# Mutating a minibinder against a recombinase catalytic domain

The target is a resolvase/invertase-type recombinase catalytic domain-containing protein from Bacillota.

Target sequence: MNQIRVTAYARVSSKEQAEKELSIPAQLKAICKFCQDKGWKLVAEYVDEGKSAKTADRPAFQKMIAIAKKQNRHFDGIVVHKFDRFSRSREDHVVYKALLKKHGVHVYSVT

Starting binder sequence: QEEEEEEEEEEVVEEARKLLESQGYTVEEVSASEIDVEDIEDFFIMSIKGYEFLIVKMKDGILKFRLVPDDQ

Computed backbone of the complex, before any changes:
């Protein structure tokens, strides 16, 4: 009953699709296995697939972040395959991680 | 190519600035290193023309914003 609840976030840009990066199903499968191995409950999945090489729009990411800030959120963590799926720069990663931690949400990576 | 992308980014950054200022905020464009997370009251993510912005509301009421890099 005191199981950690997490959501998955997976992302592939249009450029990464052309470069044979790990597919969305493969990312989610790895995240699911990671959660199973840790005994964590995976309660939702958020997915972004890029439409253009010039844009980095992440509507599912934005929705996930907005929910993470709410008092009635139903997850304690976000799991990604690699940290670069969550944020594309190391500097922004530090900022996002600190901001989410203030709301009680932690970010984890499979790799 | 890089020149065209940089000009488009500058136009979108000014669009974001105008939008936030129109809502009555004093705004400042910053790098990630210029954000002191201990002084943040709240944060938001928004998109303009497919560009993603991180917006942080500082405890003193100033909004700091930055274009989130598109490095794939």
């Amino acid at each position: 009953m005191n199981q950690i609840r997490v959501t998955a976030y997976a992302r592939v840009s249009s450029k990464e699709q052309a470069e044979k990066e790990l597919s969305i199903p493969a990312q989610l499968k790895a995240i699911c296995k990671f959660c199973q191995d840790k005994g964590w409950k995976l309660v939702a999945e958020y997915v972004d697939e890029g439409k253009s090489a010039k844009t980095a729009d992440r509507p599912a990411f934005q929705k996930m972040i907005a929910i993470a800030k709410k008092q009635n959120r139903h997850f304690d963590g976000i799991v990604v395959h690699k940290f670069d799926r969550f944020s594309r720069s190391r500097e922004d990663h530090v900022v996002y991680k600190a901001l989410l931690k203030k709301h009680g949400v932690h970010v984890y990576s499979v790799t | 190519q890089e020149e065209e992308e940089e000009e488009e980014e500058e136009e979108v950054v000014e669009e974001a600035r105008k939008l936030l200022e129109s809502q009555g905020y004093t705004v400042e464009e910053v790098s990630a290193s210029e954000i002191d997370v201990e002084d943040i009251e709240d944060f938001f993510i928004m998109s303009i023309k497919g560009y993603e912005f991180l917006i942080v509301k500082m405890k003193d009421g100033i909004l700091k914003f930055r274009l989130v890099p598109d490095d794939q």

All structures and binding effects described here are computed predictions, not measurements.

## Round 1: E8W, I45Q, Y51W, E52R

Do E8W, I45Q, Y51W and E52R make the starting binder, our first template, stick better?

Prediction: No, they make binding worse.

In the template, strand residue I45 rests against target F61, Q62, I65 and Y96, and binder E52 forms a salt bridge with target R58. Binder E8 and Y51 only graze target K54. The variant cannot be placed reliably. Burying a polar glutamine or facing arginine with arginine could be responsible, but neither is tested alone. The template stays.

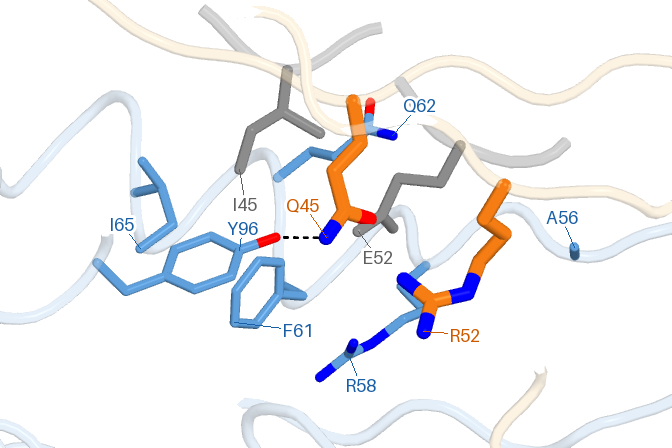
E52R and I45Q near target R58, F61, I65 and Y96, with old side chains gray, new ones orange and target residues blue. These views use one predicted model apiece and draw its polar contacts as dashes; the description keeps to bonds found in a majority of the models.

## Round 2: P69Q, Q72N

Does binding rise after P69Q and Q72N?

Prediction: No, it stays about flat.

Both sit in the binder's tail. Position 69 loses its backbone hydrogen bond to target R88, and position 72 remains marginal. New packing elsewhere, including binder V68 against target D92, may compensate. Neither mutation is kept.

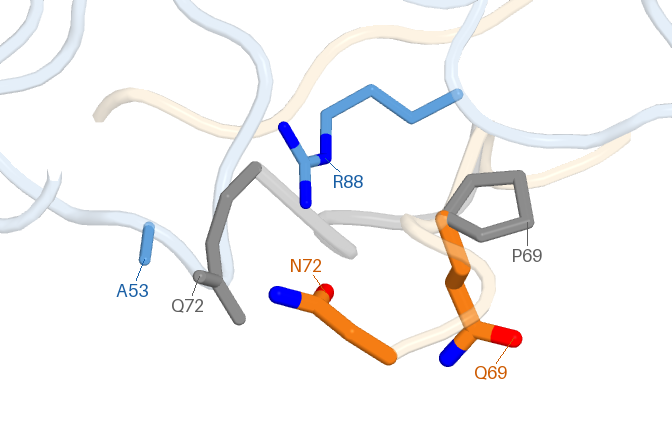
Q72N and P69Q near target A53 and R88, with the old binder laid onto the new pose.

## Round 3: V37W, I45L

Is the variant with V37W and I45L better, worse or tied?

Prediction: Worse.

The template's loop residue V37 touches target A98 and hydrogen-bonds through its backbone to target K102. The variant has no dependable pose. Tryptophan may crowd that loop, or leucine, though hydrophobic like isoleucine, may be the wrong shape at position 45. Both are dropped.

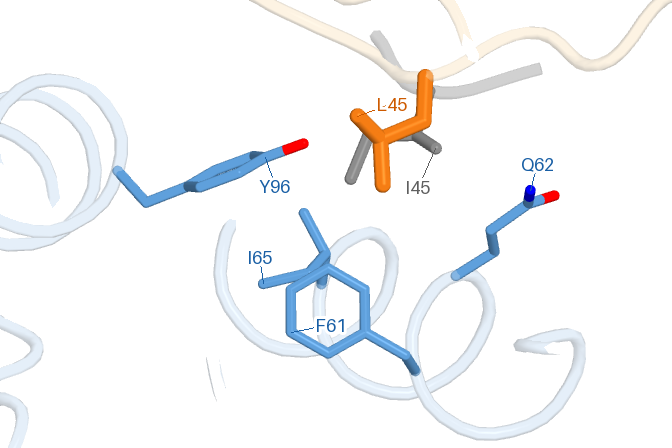
I45L beside target F61, Q62, I65 and Y96.

## Round 4: V68Q

Which binds more strongly, V68Q or the template?

Prediction: The variant appears stronger.

Valine at this tail position only brushes target R88, D92 and Y96. Glutamine reaches farther and hydrogen-bonds to D92, while binder P69 gains packing against R88. An amide probably suits this charged patch better than a short hydrocarbon. V68Q joins the template.

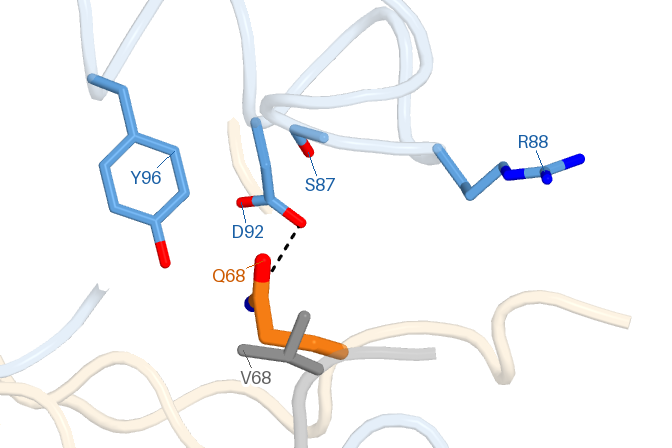
V68Q beside target S87, R88, D92 and Y96.

## Round 5: I45P

Any binding benefit from I45P?

Prediction: No benefit, no harm.

Proline keeps isoleucine's contacts with target F61, Q62 and I65 but loses Y96, which binder F43 picks up. Proline often disrupts strands, yet its compact ring seems to fit here. The template retains I45.

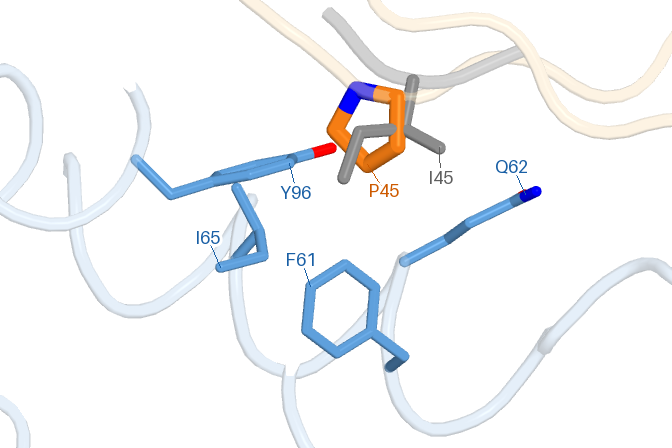
I45P against target F61, Q62, I65 and Y96.

## Round 6: D42G, F43Y, G50M, Y51W

Would you expect D42G, F43Y, G50M and Y51W to tighten the binder's hold?

Prediction: No, they weaken it.

Glycine removes binder D42's salt bridge to target K69. Tyrosine at 43 keeps target K69 and L99 but trades I65 for H103. Binder M50 adds contacts with target T55 and D57, while binder W51 only skims the surface. The losses at 42 and 43 may outweigh those gains. The template is unchanged.

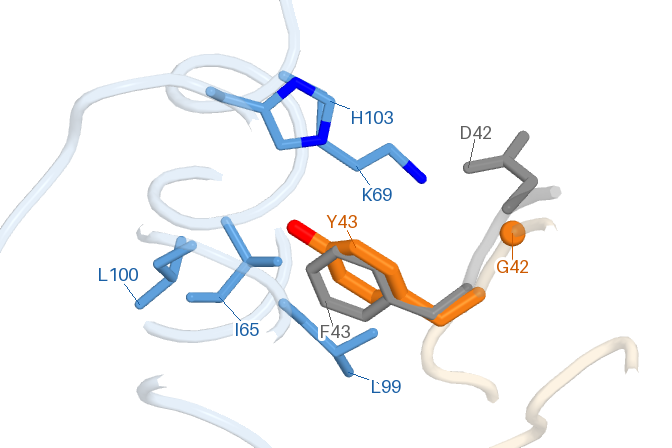
F43Y and D42G near target I65, K69, L99 and H103.

## Round 7: E8A, F43Q

Does binding go up with E8A and F43Q?

Prediction: No, it falls sharply.

The template's helical E8 is peripheral, whereas its strand residue F43 lies against target I65, K69 and L99. No reliable complex emerges for the variant. Replacing an aromatic ring with a polar amide in that largely hydrophobic patch is the likelier cause, though it is not isolated. Both mutations are discarded.

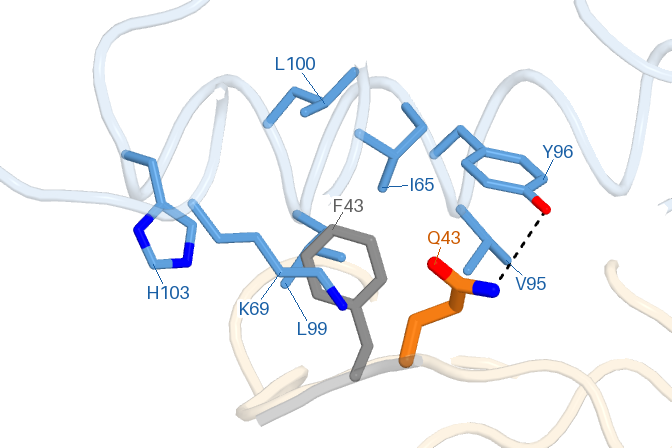
F43Q among target I65, K69, Y96 and L99.

## Round 8: E8Y, A32M, I45Y, Q68G

Better, worse or a tie: how would you tag E8Y, A32M, I45Y and Q68G together?

Prediction: Far worse.

Glycine cannot supply binder Q68's side-chain hydrogen bond to target D92. Larger residues also replace binder A32, which touches target E91, and binder I45, so crowding is possible. With the variant's placement uncertain, the blame cannot be divided. The template stands.

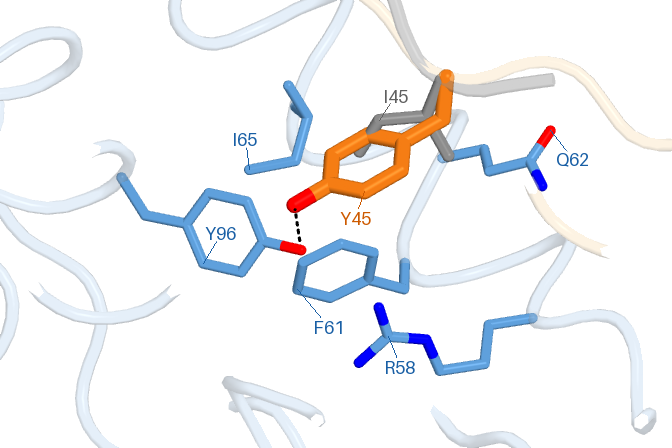
I45Y near target F61, Q62, I65 and Y96.

## Round 9: P69V

How does P69V rank against the template?

Prediction: They look equivalent.

Proline lies against target R88 and S89, while valine only grazes R88. Neighbours appear to compensate: binder D70 gains a salt bridge and binder D71 a backbone hydrogen bond, both to R88. D71 also loses an attraction to target R11 and a repulsion from target E16. The template keeps P69.

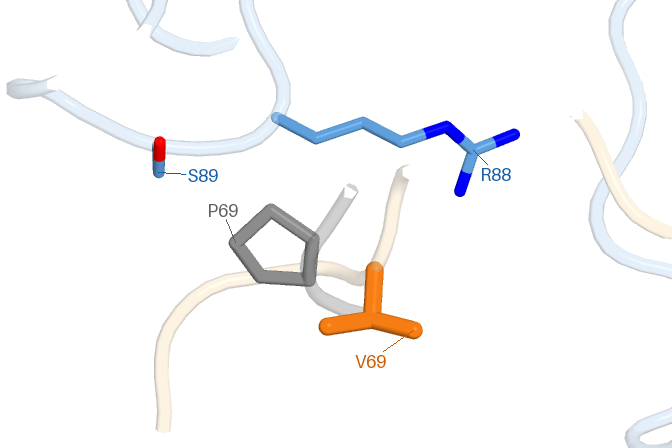
P69V beside target R88 and S89.

## Round 10: E38S, F43L, R66P, P69L

Anything to gain from E38S, F43L, R66P and P69L?

Prediction: Nothing. Together they are a large liability.

F43L removes the aromatic ring. R66P removes a salt bridge to target D92 and puts proline in a strand. Either seems more consequential than changing binder E38, which hardly reaches target K102, or the tail's P69. The variant has no trustworthy pose to settle this, and it is set aside.

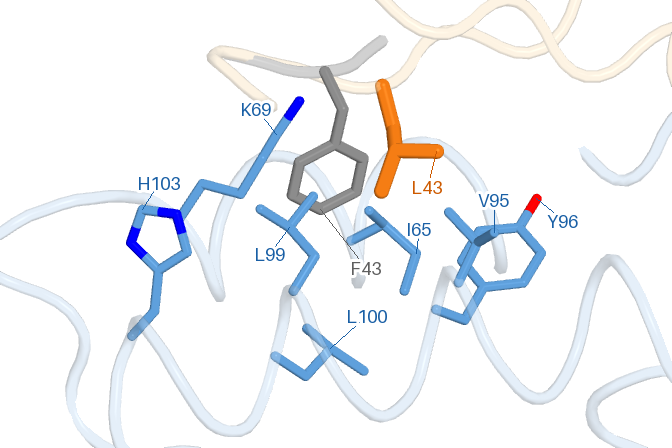
F43L among target I65, K69, Y96 and L99.

## Round 11: E5I, I45P, S47V, P69V

In your view, do E5I, I45P, S47V and P69V help the binder stick?

Prediction: Yes, they improve binding.

Strand residue 47 gives up a hydrogen bond to target Q62 for light contact with target A56, D57 and Q62. Binder P45 holds target F61, Q62 and I65, binder V69 sits loosely, and helix position 5 makes no lasting contact. Elsewhere, binder V37 and L54 gain target L99, and binder F43 gains target Y96.

This extra hydrophobic packing may explain the result. Since I45P and P69V each tie alone, the gain presumably involves E5I, S47V or the combination. All four enter the template.

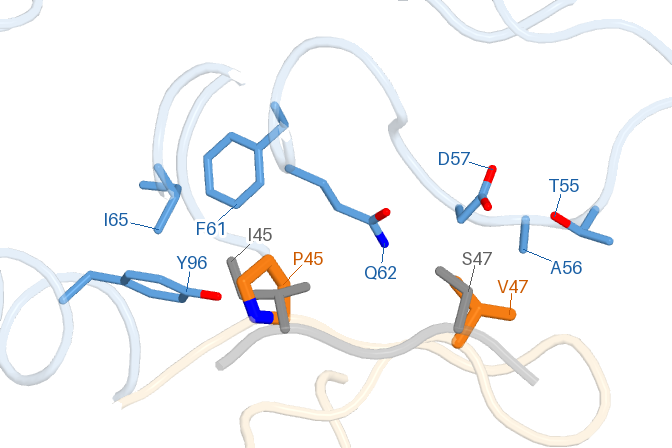
I45P and S47V near target A56, D57, F61, Q62 and I65.

## Round 12: L54W

Does binding rise after L54W?

Prediction: No, it drops steeply.

Leucine on the binder's third strand meets target Y96 and L99. Tryptophan keeps Y96 but exchanges L99 for target F61. Its bulk probably disturbs a close fit, so hydrophobicity alone seems insufficient. L54 stays.

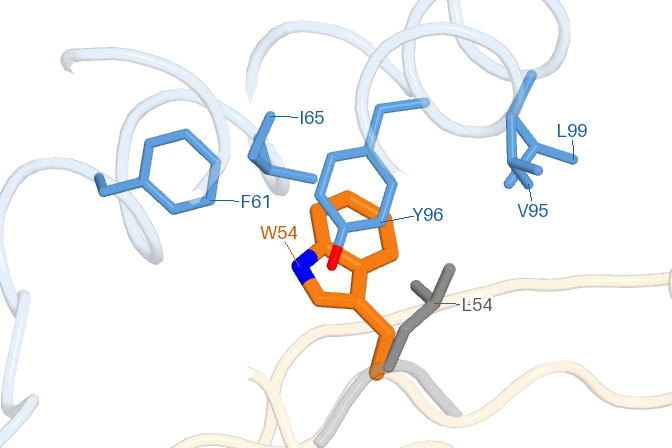
L54W near target F61, Y96 and L99.

## Round 13: A32G, E52D, Q68S, D70I

Which tag fits A32G, E52D, Q68S and D70I: better, worse or tie?

Prediction: Worse, by a wide margin.

The shorter binder D52 touches target A56 and loses glutamate's salt bridges to target R58 and R88. Binder I70 also loses a salt bridge to R88, despite making a backbone hydrogen bond to it and touching target R11 and R58. Binder G32 and S68 still reach target E91 and D92, respectively. Lost charge pairing is a plausible cause. None is adopted.

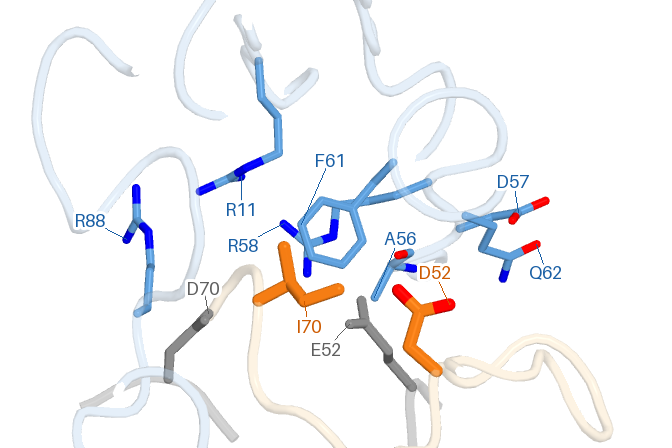
E52D and D70I near target R11, A56, R58 and R88.

## Round 14: I40V

Which holds the target more tightly, the template or I40V?

Prediction: The variant looks stronger.

Both side chains at this loop position touch target L99, but with valine the backbone also hydrogen-bonds to target K102. The smaller residue may let the loop settle closer, although binder L54 loses contact with L99. I40V is carried forward.

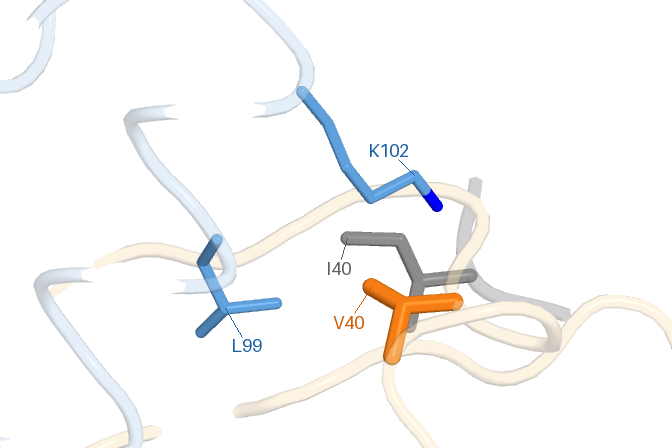
I40V beside target L99 and K102.

## Round 15: D70E

Does D70E bring any binding benefit?

Prediction: No real benefit, and no harm.

The longer glutamate keeps the tail's salt bridge to target R88, lies against that residue and adds a bridge to target R11. The extra contacts bring no predicted gain, perhaps because exposed ion pairs compete with water. The template keeps D70.

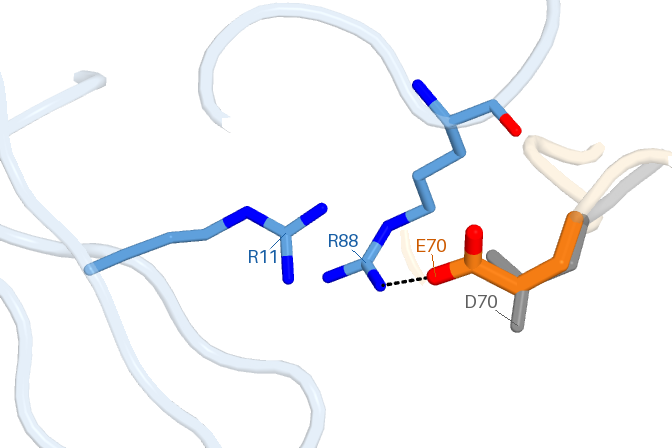
D70E with target R11 and R88.

## Round 16: G50P

Does G50P make the binder stick better?

Prediction: No, binding stays roughly where it was.

Proline preserves this loop's backbone hydrogen bond to target A56 and adds contact with target K54, while binder L54 regains target L99. The loop seems to tolerate the ring without profiting from it. G50 remains.

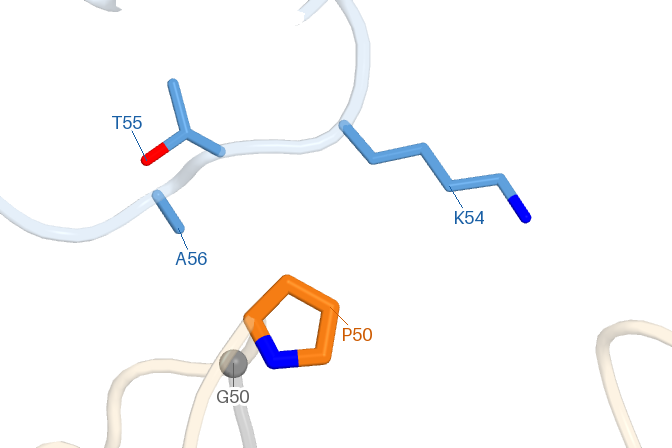
G50P beside target K54, T55 and A56.

## Round 17: F43M

Will binding increase with F43M?

Prediction: No, it falls.

Methionine retains the backbone hydrogen bond to target K69 and packing with target K69, L99 and L100, but loses I65 and Y96. This single change suggests that phenylalanine's broad ring spans the patch as a flexible chain cannot. F43 stays.

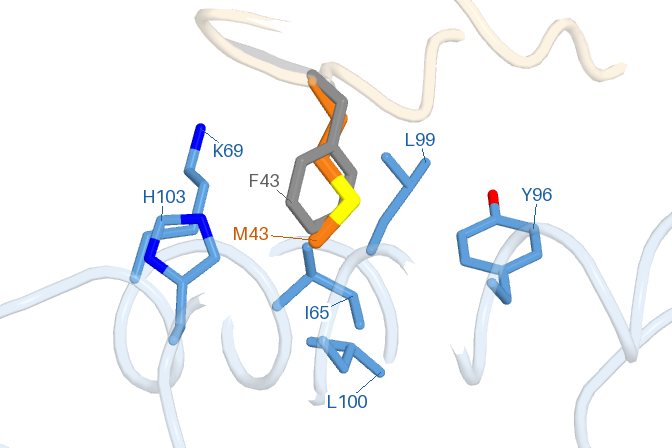
F43M among target I65, K69, Y96, L99 and L100.

## Round 18: I48L, I62T

Which binds more strongly, the template or the variant with I48L and I62T?

Prediction: The variant appears stronger.

Neither of these binder strand positions makes steady contact with the target, before or after, so the contacts do not explain the gain. Both mutations are kept.

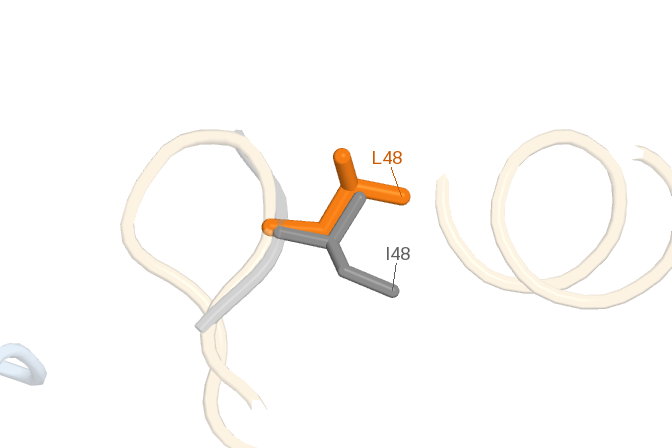
I48L, with no target residue close enough to be drawn.

## What the predictions favor

The best design comes from round 18 and is predicted to bind far better than the start, with a confidently modelled interface. It carries E5I, I40V, I45P, S47V, I48L, I62T, V68Q and P69V.

Final binder sequence: QEEEIEEEEEEVVEEARKLLESQGYTVEEVSASEIDVEDVEDFFPMVLKGYEFLIVKMKDGTLKFRLQVDDQ

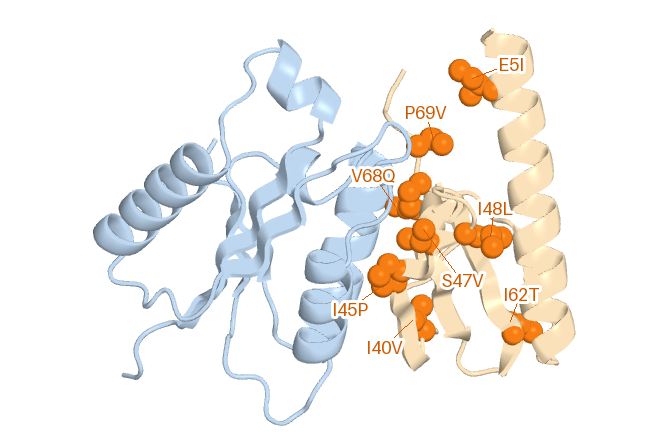
The whole final complex, with the target pale blue, the binder pale orange and side chains that differ from the start as orange spheres.

The predictions favor a closely fitted hydrophobic centre against the target helices bearing F61, I65, Y96 and L99. On the binder, that means phenylalanine at 43, leucine at 54, and proline or isoleucine at 45. Every variant replacing F43 fares worse, although only methionine is tested alone. Alongside, binder I35 covers target V95, while valines at 37 and 40 touch target L99 and offer backbone hydrogen bonds to target K102.

Around this centre, they favor complementary polar groups. Binder D42, E52 and D70 pair with target K69, R58 and R88, respectively, and either acid serves at 70. Binder R66 and Q68 both engage target D92. The glutamine's benefit is isolated, whereas the case for the salt bridges rests on combined mutations. Binder positions 50 and 69 allow some variation.

The predictions argue against tryptophan at 54, against giving up phenylalanine at 43 and, less certainly, against removing or reversing the surrounding charges. Additional contacts alone do not ensure better predicted binding: the side chain's shape and chemistry must suit the patch it faces.